Fitting a minibinder to a YebG family protein from Pseudomonas

This site posed a problem of mixed chemistry. Its helices and a neighbouring loop presented many carboxylates, a few positive groups and a nonpolar patch, so a binder had to cover greasy side chains while accommodating the charges around them. Nothing was tested at the bench: the structures and all effects on binding were computed.

The target was this YebG family protein: MAVEVLYRSSRDPECLMTNKADAEAHDRMLEVGENLATVFRHVLPSMSEENAETLGIFLSKRRSELVAAIKKDPSAILDLIKSDEAPGGSVVHLASAS

The starting design was a 92-residue minibinder: QNLFSLLASSENPEVQKQEGAVYKVFTAPPGEADKPLDKLARAVVNNPEAEALLADPDEIEGLTEEERFRYLRRRFKRWRFAYRYRRRRRRQ

Folding the sequences together gives this model.
């Protein structure tokens, strides 16, 4: 009899993963995305919730690159556009295979 | 097993009732989620079986009722954000 251990994302209860670090990374991505979306709609109250969330998630997934660009080379912010075509690194979540 | 089917399969009618409340939170228009969030969080904090399904027991251990309410409300708001993210991904 095999015991299966699954990690449920606290911010996304339908996300089950076999790796705790992946679940934590998913939660962190969602937290940053949600906070960014809140900031965007504070500045632009007429922005749709969907657009703010799309922008927030886009930047959250690329937060390391954004922070590096802000610190070192502001023109590198535009490089985030390139990662939209082929996001860096392959993200494989075994929980999605259910 | 997703969250909605888990709630719907409960033997307790008060827990089953929360399926609709969760849906209202998830689908509430911008600026209109506060009332559904308050209602859901209050209903759950007052129902130990629902709280056991929807909260992490380690995270609410030792908290007062009002602290558990605020924890649940924040948790459901975050769930709403994740739900909308997944819905958007499916359309792509």
């Amino acid at each position: 009899m095999a015991v299966e251990v699954l990690y449920r994302s606290s911010r996304d209860p339908e996300c089950l993963m076999t790796n705790k670090a992946d679940a934590e990374a998913h939660d962190r991505m969602l937290e940053v995305g949600e906070n960014l979306a809140t900031v965007f709609r504070h500045v632009l109250p007429s922005m749709s919730e969907e657009n703010a969330e799309t922008l927030g998630i886009f930047l959250s997934k690329r937060r390391s690159e954004l922070v590096a660009a802000i610190k070192k080379d502001p023109s590198a912010i535009l490089d985030l556009i390139k990662s939209d075509e082929a996001p860096g690194g392959s993200v494989v979540h075994l929980a999605s295979a259910s | 097993q997703n969250l909605f089917s888990l709630l719907a399969s409960s033997e307790n009618p008060e827990v089953q009732k929360q399926e609709g409340a969760v849906y209202k939170v998830f689908t509430a228009p911008p600026g209109e989620a506060d009332k559904p969030l308050d209602k859901l969080a209050r209903a759950v904090v007052n129902n130990p079986e629902a709280e056991a399904l929807l909260a992490d027991p380690d995270e609410i251990e030792g908290l007062t009722e009002e602290e558990r309410f605020r924890y649940l409300r924040r948790r459901f708001k975050r769930w709403r954000f994740a739900y909308r993210y997944r819905r958007r991904r499916r359309r792509q």

The binder met the target mostly through its arginine-rich fifth helix. Each new design was made from the best one so far, called the working design, and compared with it.

Ala82Arg was predicted to be damaging. The binder's Ala82 had sat against target Asp12 and Leu30, whereas the arginine variant could not be placed reliably. Arginine might in principle pair with the aspartate, but a spot filled by a methyl group probably had too little room for it.

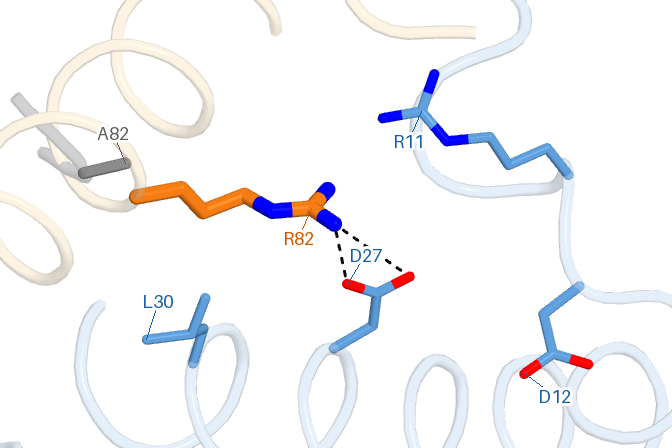
Ala82Arg near target Asp12 and Leu30, with the old side chain in gray, the new one in orange and target residues in blue. These views use one predicted model apiece and draw its polar contacts as dashes; the description keeps to bonds found in a majority of the models.

Arg86Ser gave a poorer predicted binder. Arg86 had formed a salt bridge with Asp12 in the target's loop, and without it the binding mode became uncertain. Serine is short and neutral, so it presumably could not replace that charge pair.

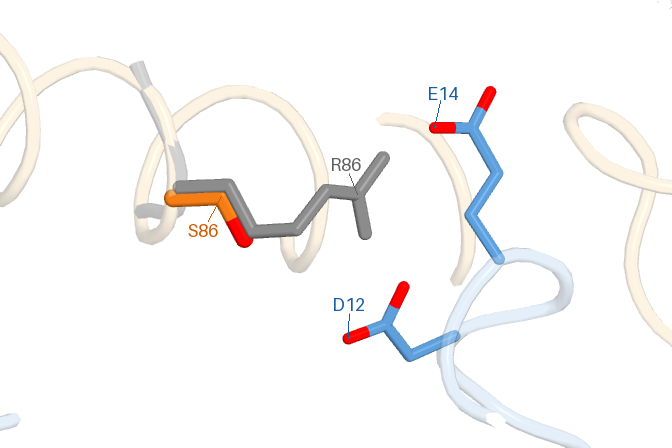
Arg86Ser laid onto the earlier design's pose, with target Asp12 and Glu14.

Tyr85Phe was predicted to be damaging. Tyr85 had rested on target Met29, Ile57 and Lys61 and hydrogen-bonded to the lysine. Phenylalanine kept the ring and removed only the hydroxyl, yet no dependable complex emerged, suggesting that the polar tip mattered at this edge of the nonpolar patch.

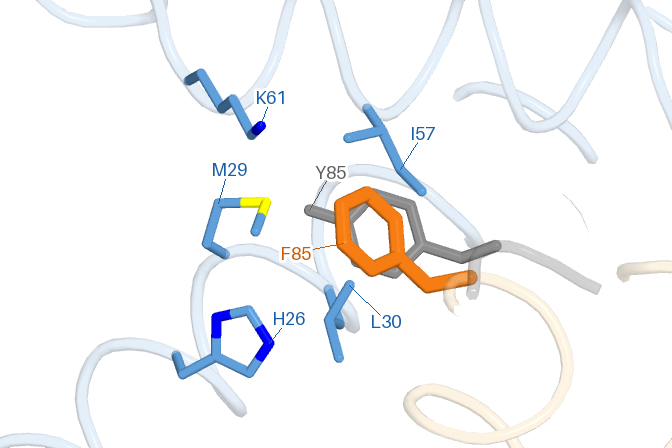
Tyr85Phe with target Met29, Ile57 and Lys61.

Arg80Tyr and Arg91Lys together made a poorer predicted binder. Arg80 had paired with target Glu49, while Arg91 only grazed Glu50. The variant's placement was unresolved. Losing the positive charge opposite Glu49 seemed the likelier cause, although neither substitution was tried alone.

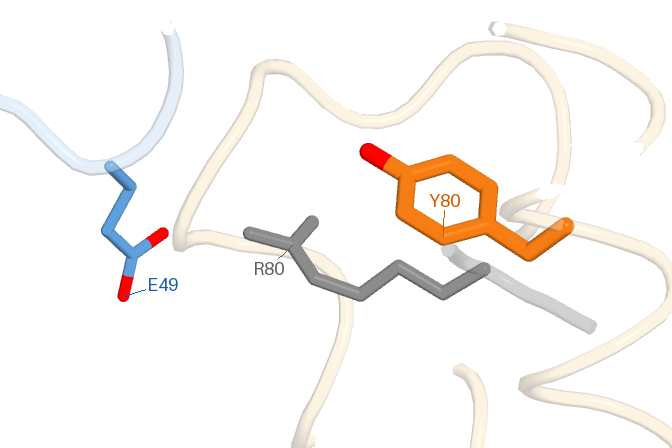
Arg80Tyr beside target Glu49.

For Arg88His, the predicted effect was damaging. Arg88 had lain along target Glu50, formed a salt bridge with Glu53 and hydrogen-bonded to Thr54. Histidine is shorter and mostly uncharged at neutral pH, which may explain why the variant found no convincing fit against this acidic helix.

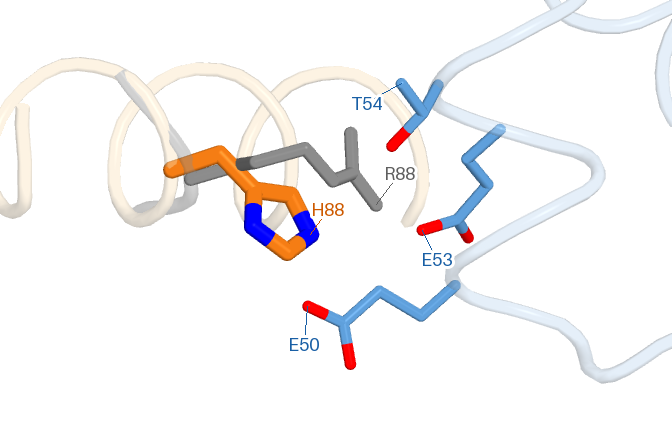
Arg88His with target Glu50, Glu53 and Thr54.

The Arg84Tyr design was a poorer predicted binder. Arg84 had lain against target Glu49 and Glu53, forming salt bridges with both. With tyrosine, the pose was in doubt. A phenol can donate a hydrogen bond, but it offers no positive charge to offset neighbouring carboxylates.

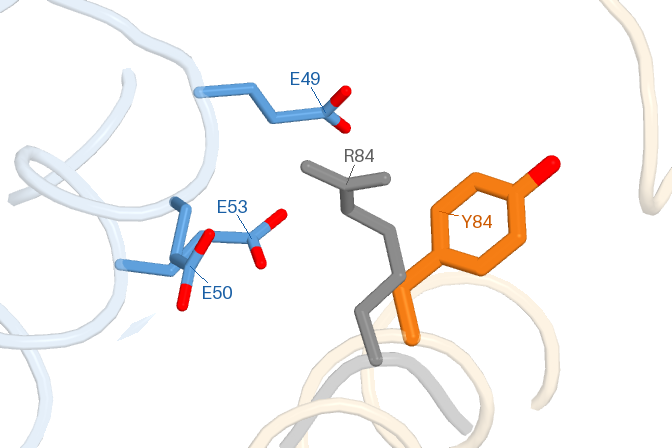
Arg84Tyr with target Glu49, Glu50 and Glu53.

Combining Pro30Ala with Arg84Glu was predicted to be damaging. The binder's Pro30, in its third helix, had touched target Glu49, one of Arg84's partners. No reliable complex was obtained. Putting a carboxylate among the target's glutamates would be expected to cause repulsion, though the lost proline could also have contributed.

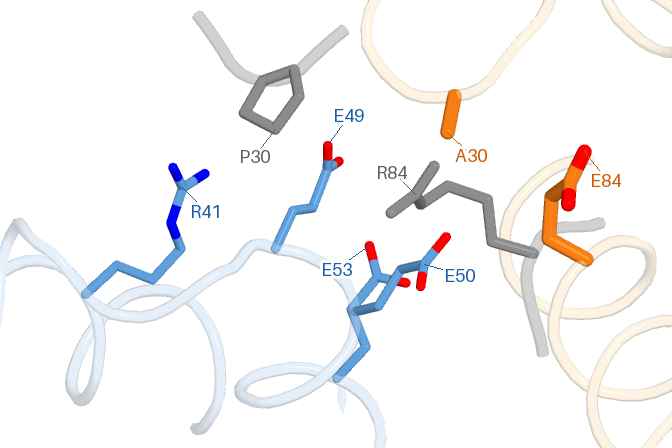
Arg84Glu and Pro30Ala with target Glu49, Glu50 and Glu53.

Phe81Lys produced a poorer predicted binder. Phe81 had occupied the middle of the site, against target Leu30, Gly33, Glu34, Glu53 and Ile57. Despite the nearby glutamates, the lysine variant had no well-defined position. The flat ring probably suited the space over the glycine and its hydrophobic neighbours better than a flexible, charged chain did.

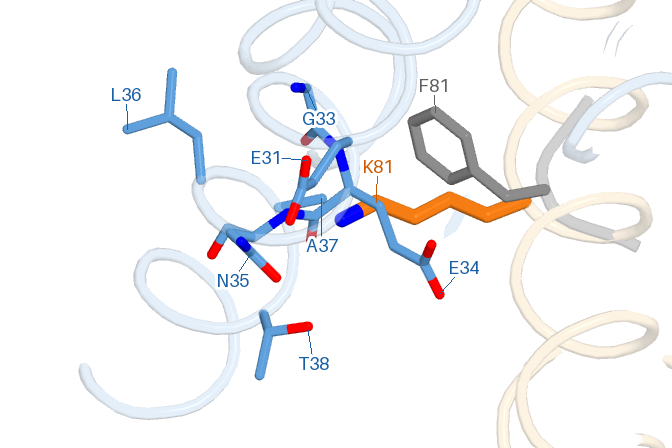
Phe81Lys laid onto the earlier design's pose, with target Gly33 and Glu34 among the residues drawn.

Ala82Val with Arg84Glu was predicted to be damaging, and the variant could not be docked with any certainty. Valine added a branched side chain where alanine had met target Asp12 and Leu30, while glutamate again reversed the charge facing Glu49 and Glu53. That reversal might have been enough, so the result said little about valine itself.

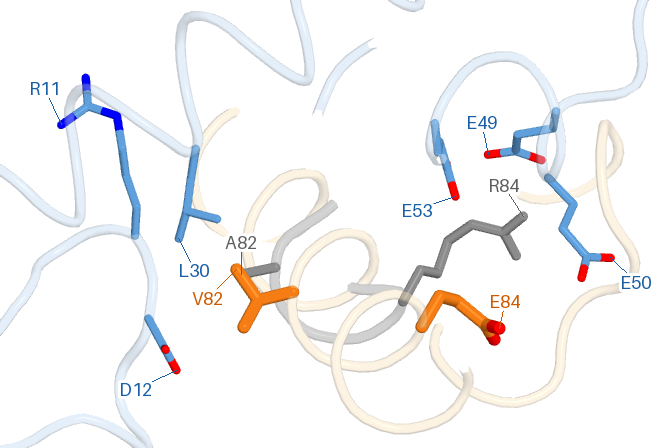
Ala82Val and Arg84Glu with target Asp12, Leu30, Glu49 and Glu53.

Tyr85Arg yielded a poorer predicted binder, with no trustworthy pose. Arginine removed the ring that had covered target Met29 and Ile57 and put a positive charge where tyrosine had bonded to Lys61. Alongside the phenylalanine result, this suggested a need for both ring and hydroxyl. The starting sequence was still the working design.

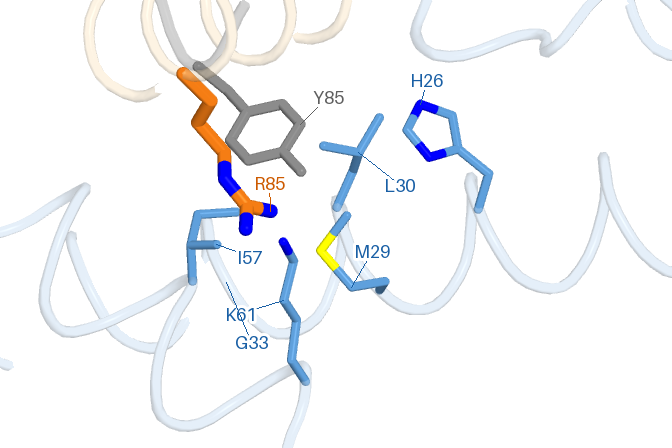
Tyr85Arg laid onto the earlier design's pose, with target Met29, Ile57 and Lys61.

Arg78Glu was predicted to be strongly advantageous. The binder's Arg78 had pressed against target Arg11, holding like charges close together. Glutamate kept that contact and formed a salt bridge, so the gain most likely came from turning repulsion into attraction. Although the site was acidic overall, this position faced a basic residue. The variant became the working design.

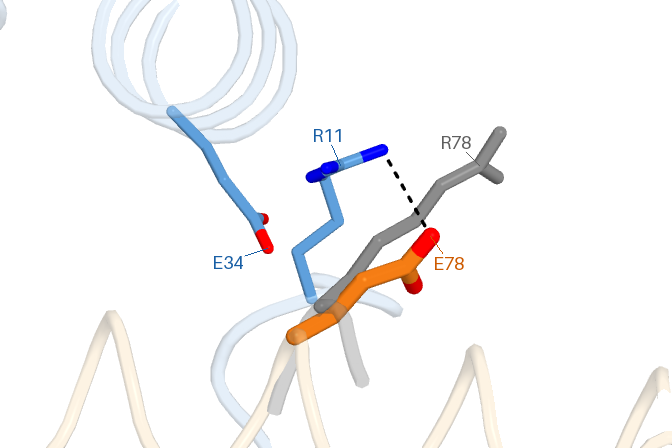
Arg78Glu with target Arg11 and Glu34.

Tyr23Phe plus Trp79Leu gave a poorer predicted binder and was set aside. Position 23 had no lasting target contact with either side chain. Trp79 had hydrogen-bonded to the backbone of target Ser10 and lain across Arg11 and Pro13, whereas leucine kept only Pro13. The binder's Arg75 picked up a bond to the Ser10 backbone, and Arg88 settled against target Glu53, apparently without making up the difference. Losing the indole was the plausible cause, though it was not isolated.

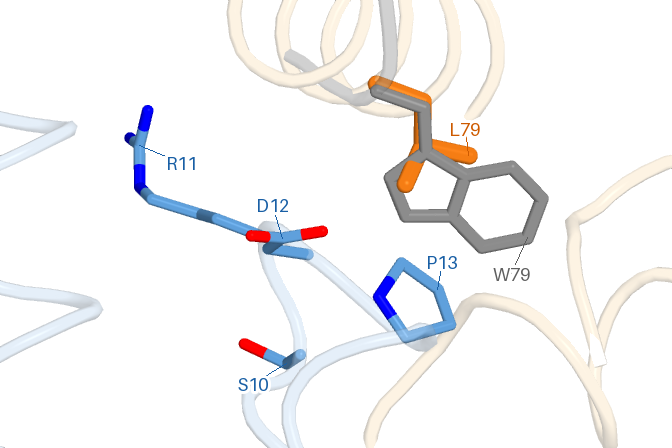
Trp79Leu with target Ser10, Arg11, Asp12 and Pro13.

Asn2Ser and Leu53Ile together were predicted to be advantageous, and both entered the working design. Asn2, near the binder's N terminus, had touched target Glu14, a contact that serine gave up. Binder position 53, in the fourth helix, made no persistent target contact before or after. Nearby in sequence to Ser2, however, Leu3 now reached target Arg8 and Phe4 met Pro13. The first helix may have seated better against the loop, but the contacts did not show which substitution was responsible.

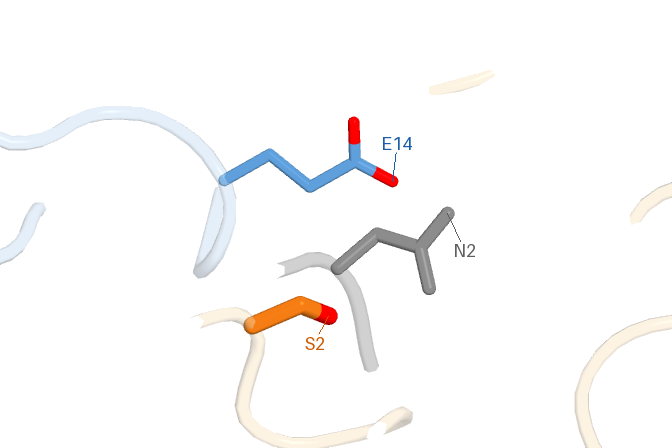
Asn2Ser beside target Glu14.

Glu78Arg with Trp79Leu made a much poorer predicted binder, whose orientation on the target was unclear. The pair removed the salt bridge to target Arg11, restored a like charge there, and took away the indole that had bonded to the Ser10 backbone. Both changes plausibly loosened the hold on the same loop, though their shares could not be separated.

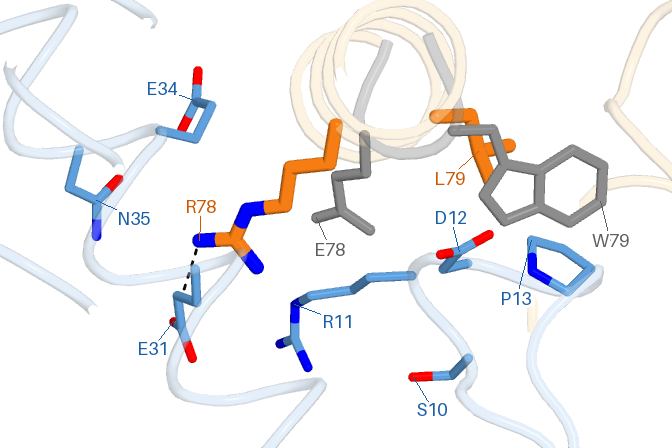
Glu78Arg and Trp79Leu with target Ser10, Arg11, Asp12 and Pro13.

Gln1Val together with Ala82His was predicted to be severely damaging, leaving no credible pose. Gln1 had only brushed target Arg8, while Ala82 had fitted against Asp12 and Leu30. Crowding by the histidine ring would agree with the earlier arginine result, although an effect of Val1 could not be excluded.

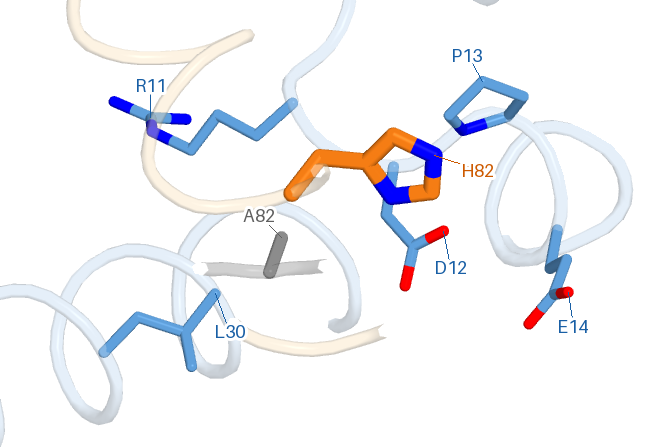
Ala82His with target Arg11, Asp12 and Leu30.

Tyr85Glu resulted in a far poorer predicted binder that could not be positioned reliably. In the working design, Tyr85 covered target Met29, Leu30, Ile57 and Lys61 and still bonded to the lysine. Glutamate might have paired with Lys61, but it offered little cover for the hydrophobic residues. None of the replacements tried here had combined a ring with a hydroxyl.

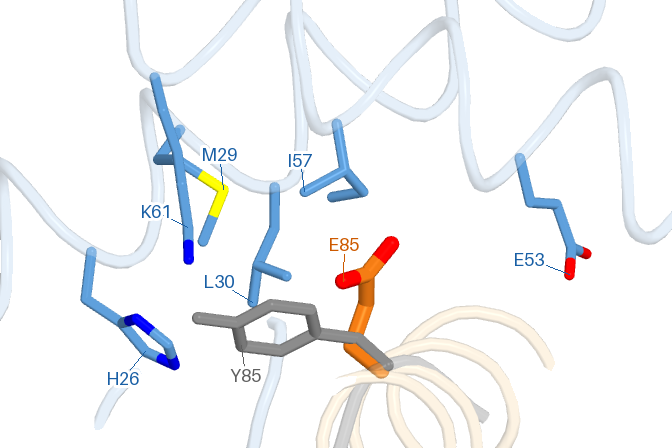
Tyr85Glu laid onto the earlier design's pose, with target Met29, Leu30, Ile57 and Lys61.

Pro36Leu with Lys77Arg was predicted to be advantageous, and both were carried forward. Binder position 36 made no stable contact either way. Lys77 had scarcely reached target Glu34, whereas arginine formed a salt bridge with it, perhaps helped by its longer reach and broad guanidinium group. Arg84 also regained its packing and salt bridge with target Glu49, while the backbone of the binder's Gly31 lost a hydrogen bond to that residue. The new charge pairs could account for the gain, but Leu36 may have helped indirectly.

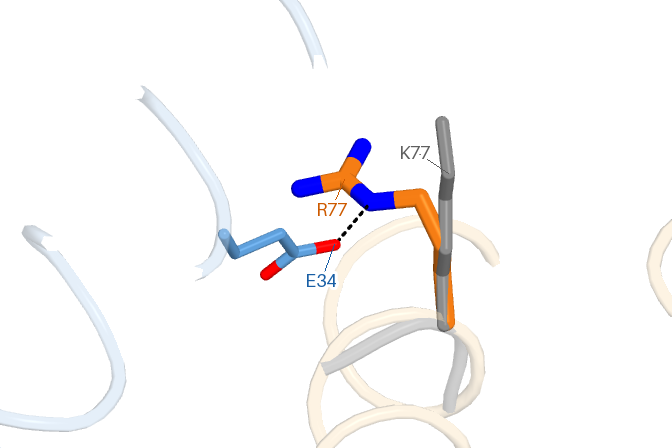
Lys77Arg beside target Glu34.

Arg86Ile was predicted to be highly damaging. Arg86 had both lain against target Asp12 and formed a salt bridge with it, while isoleucine made only a glancing contact. Since small polar serine had also fared poorly, the position appeared to need a long, positively charged side chain.

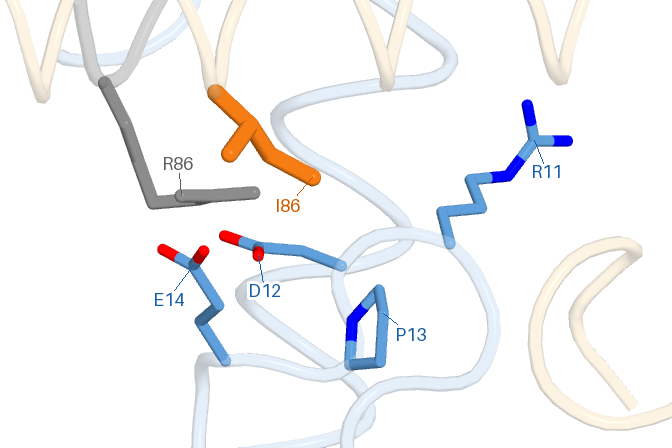
Arg86Ile with target Arg11, Asp12, Pro13 and Glu14.

The best design overall carried Asn2Ser, Pro36Leu, Leu53Ile, Lys77Arg and Arg78Glu. It was a far better predicted binder than the start, with a confidently modelled interface.

Its sequence was: QSLFSLLASSENPEVQKQEGAVYKVFTAPPGEADKLLDKLARAVVNNPEAEAILADPDEIEGLTEEERFRYLRRRFREWRFAYRYRRRRRRQ

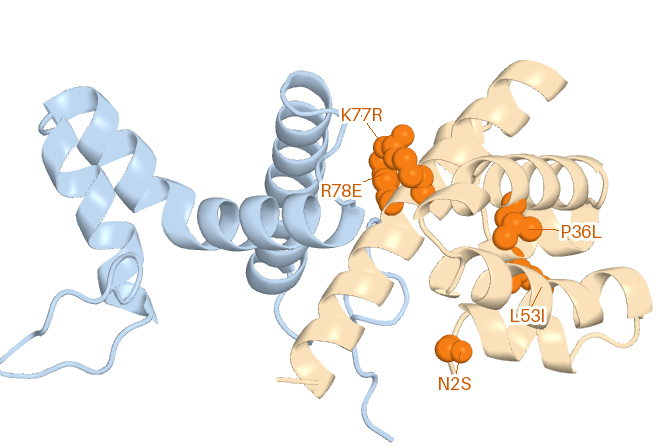
The final complex, with the target in pale blue, the binder in pale orange and side chains that differ from the start as orange spheres.

The predictions favored an aromatic centre on the binder's fifth helix: Phe81 over target Leu30, Gly33 and Ile57, and Tyr85 over Met29 with its hydroxyl available to Lys61. Between them, position 82 appeared best left as a small alanine. At the target's loop, they favored Trp79 for the Ser10 backbone, Arg11 and Pro13, with the binder's Leu3 and Phe4 adding nonpolar cover.

Around that centre, the predictions favored matching each charge to its immediate neighbour. Binder Arg84 faced target Glu49 and Glu53, Arg86 faced Asp12, and Arg88 faced Glu53. Arg77 opposite Glu34 and Arg80 opposite Glu49 fitted the pattern, though they were changed only in paired substitutions. Position 78, opposite target Arg11, called for glutamate, which gave the largest predicted gain. The changes to avoid, by these calculations, were a positive charge at 78, bulk at 82, charged replacements for the central aromatics, loss of the Tyr85 hydroxyl, and neutral or acidic replacements for the arginines paired with the target's carboxylates.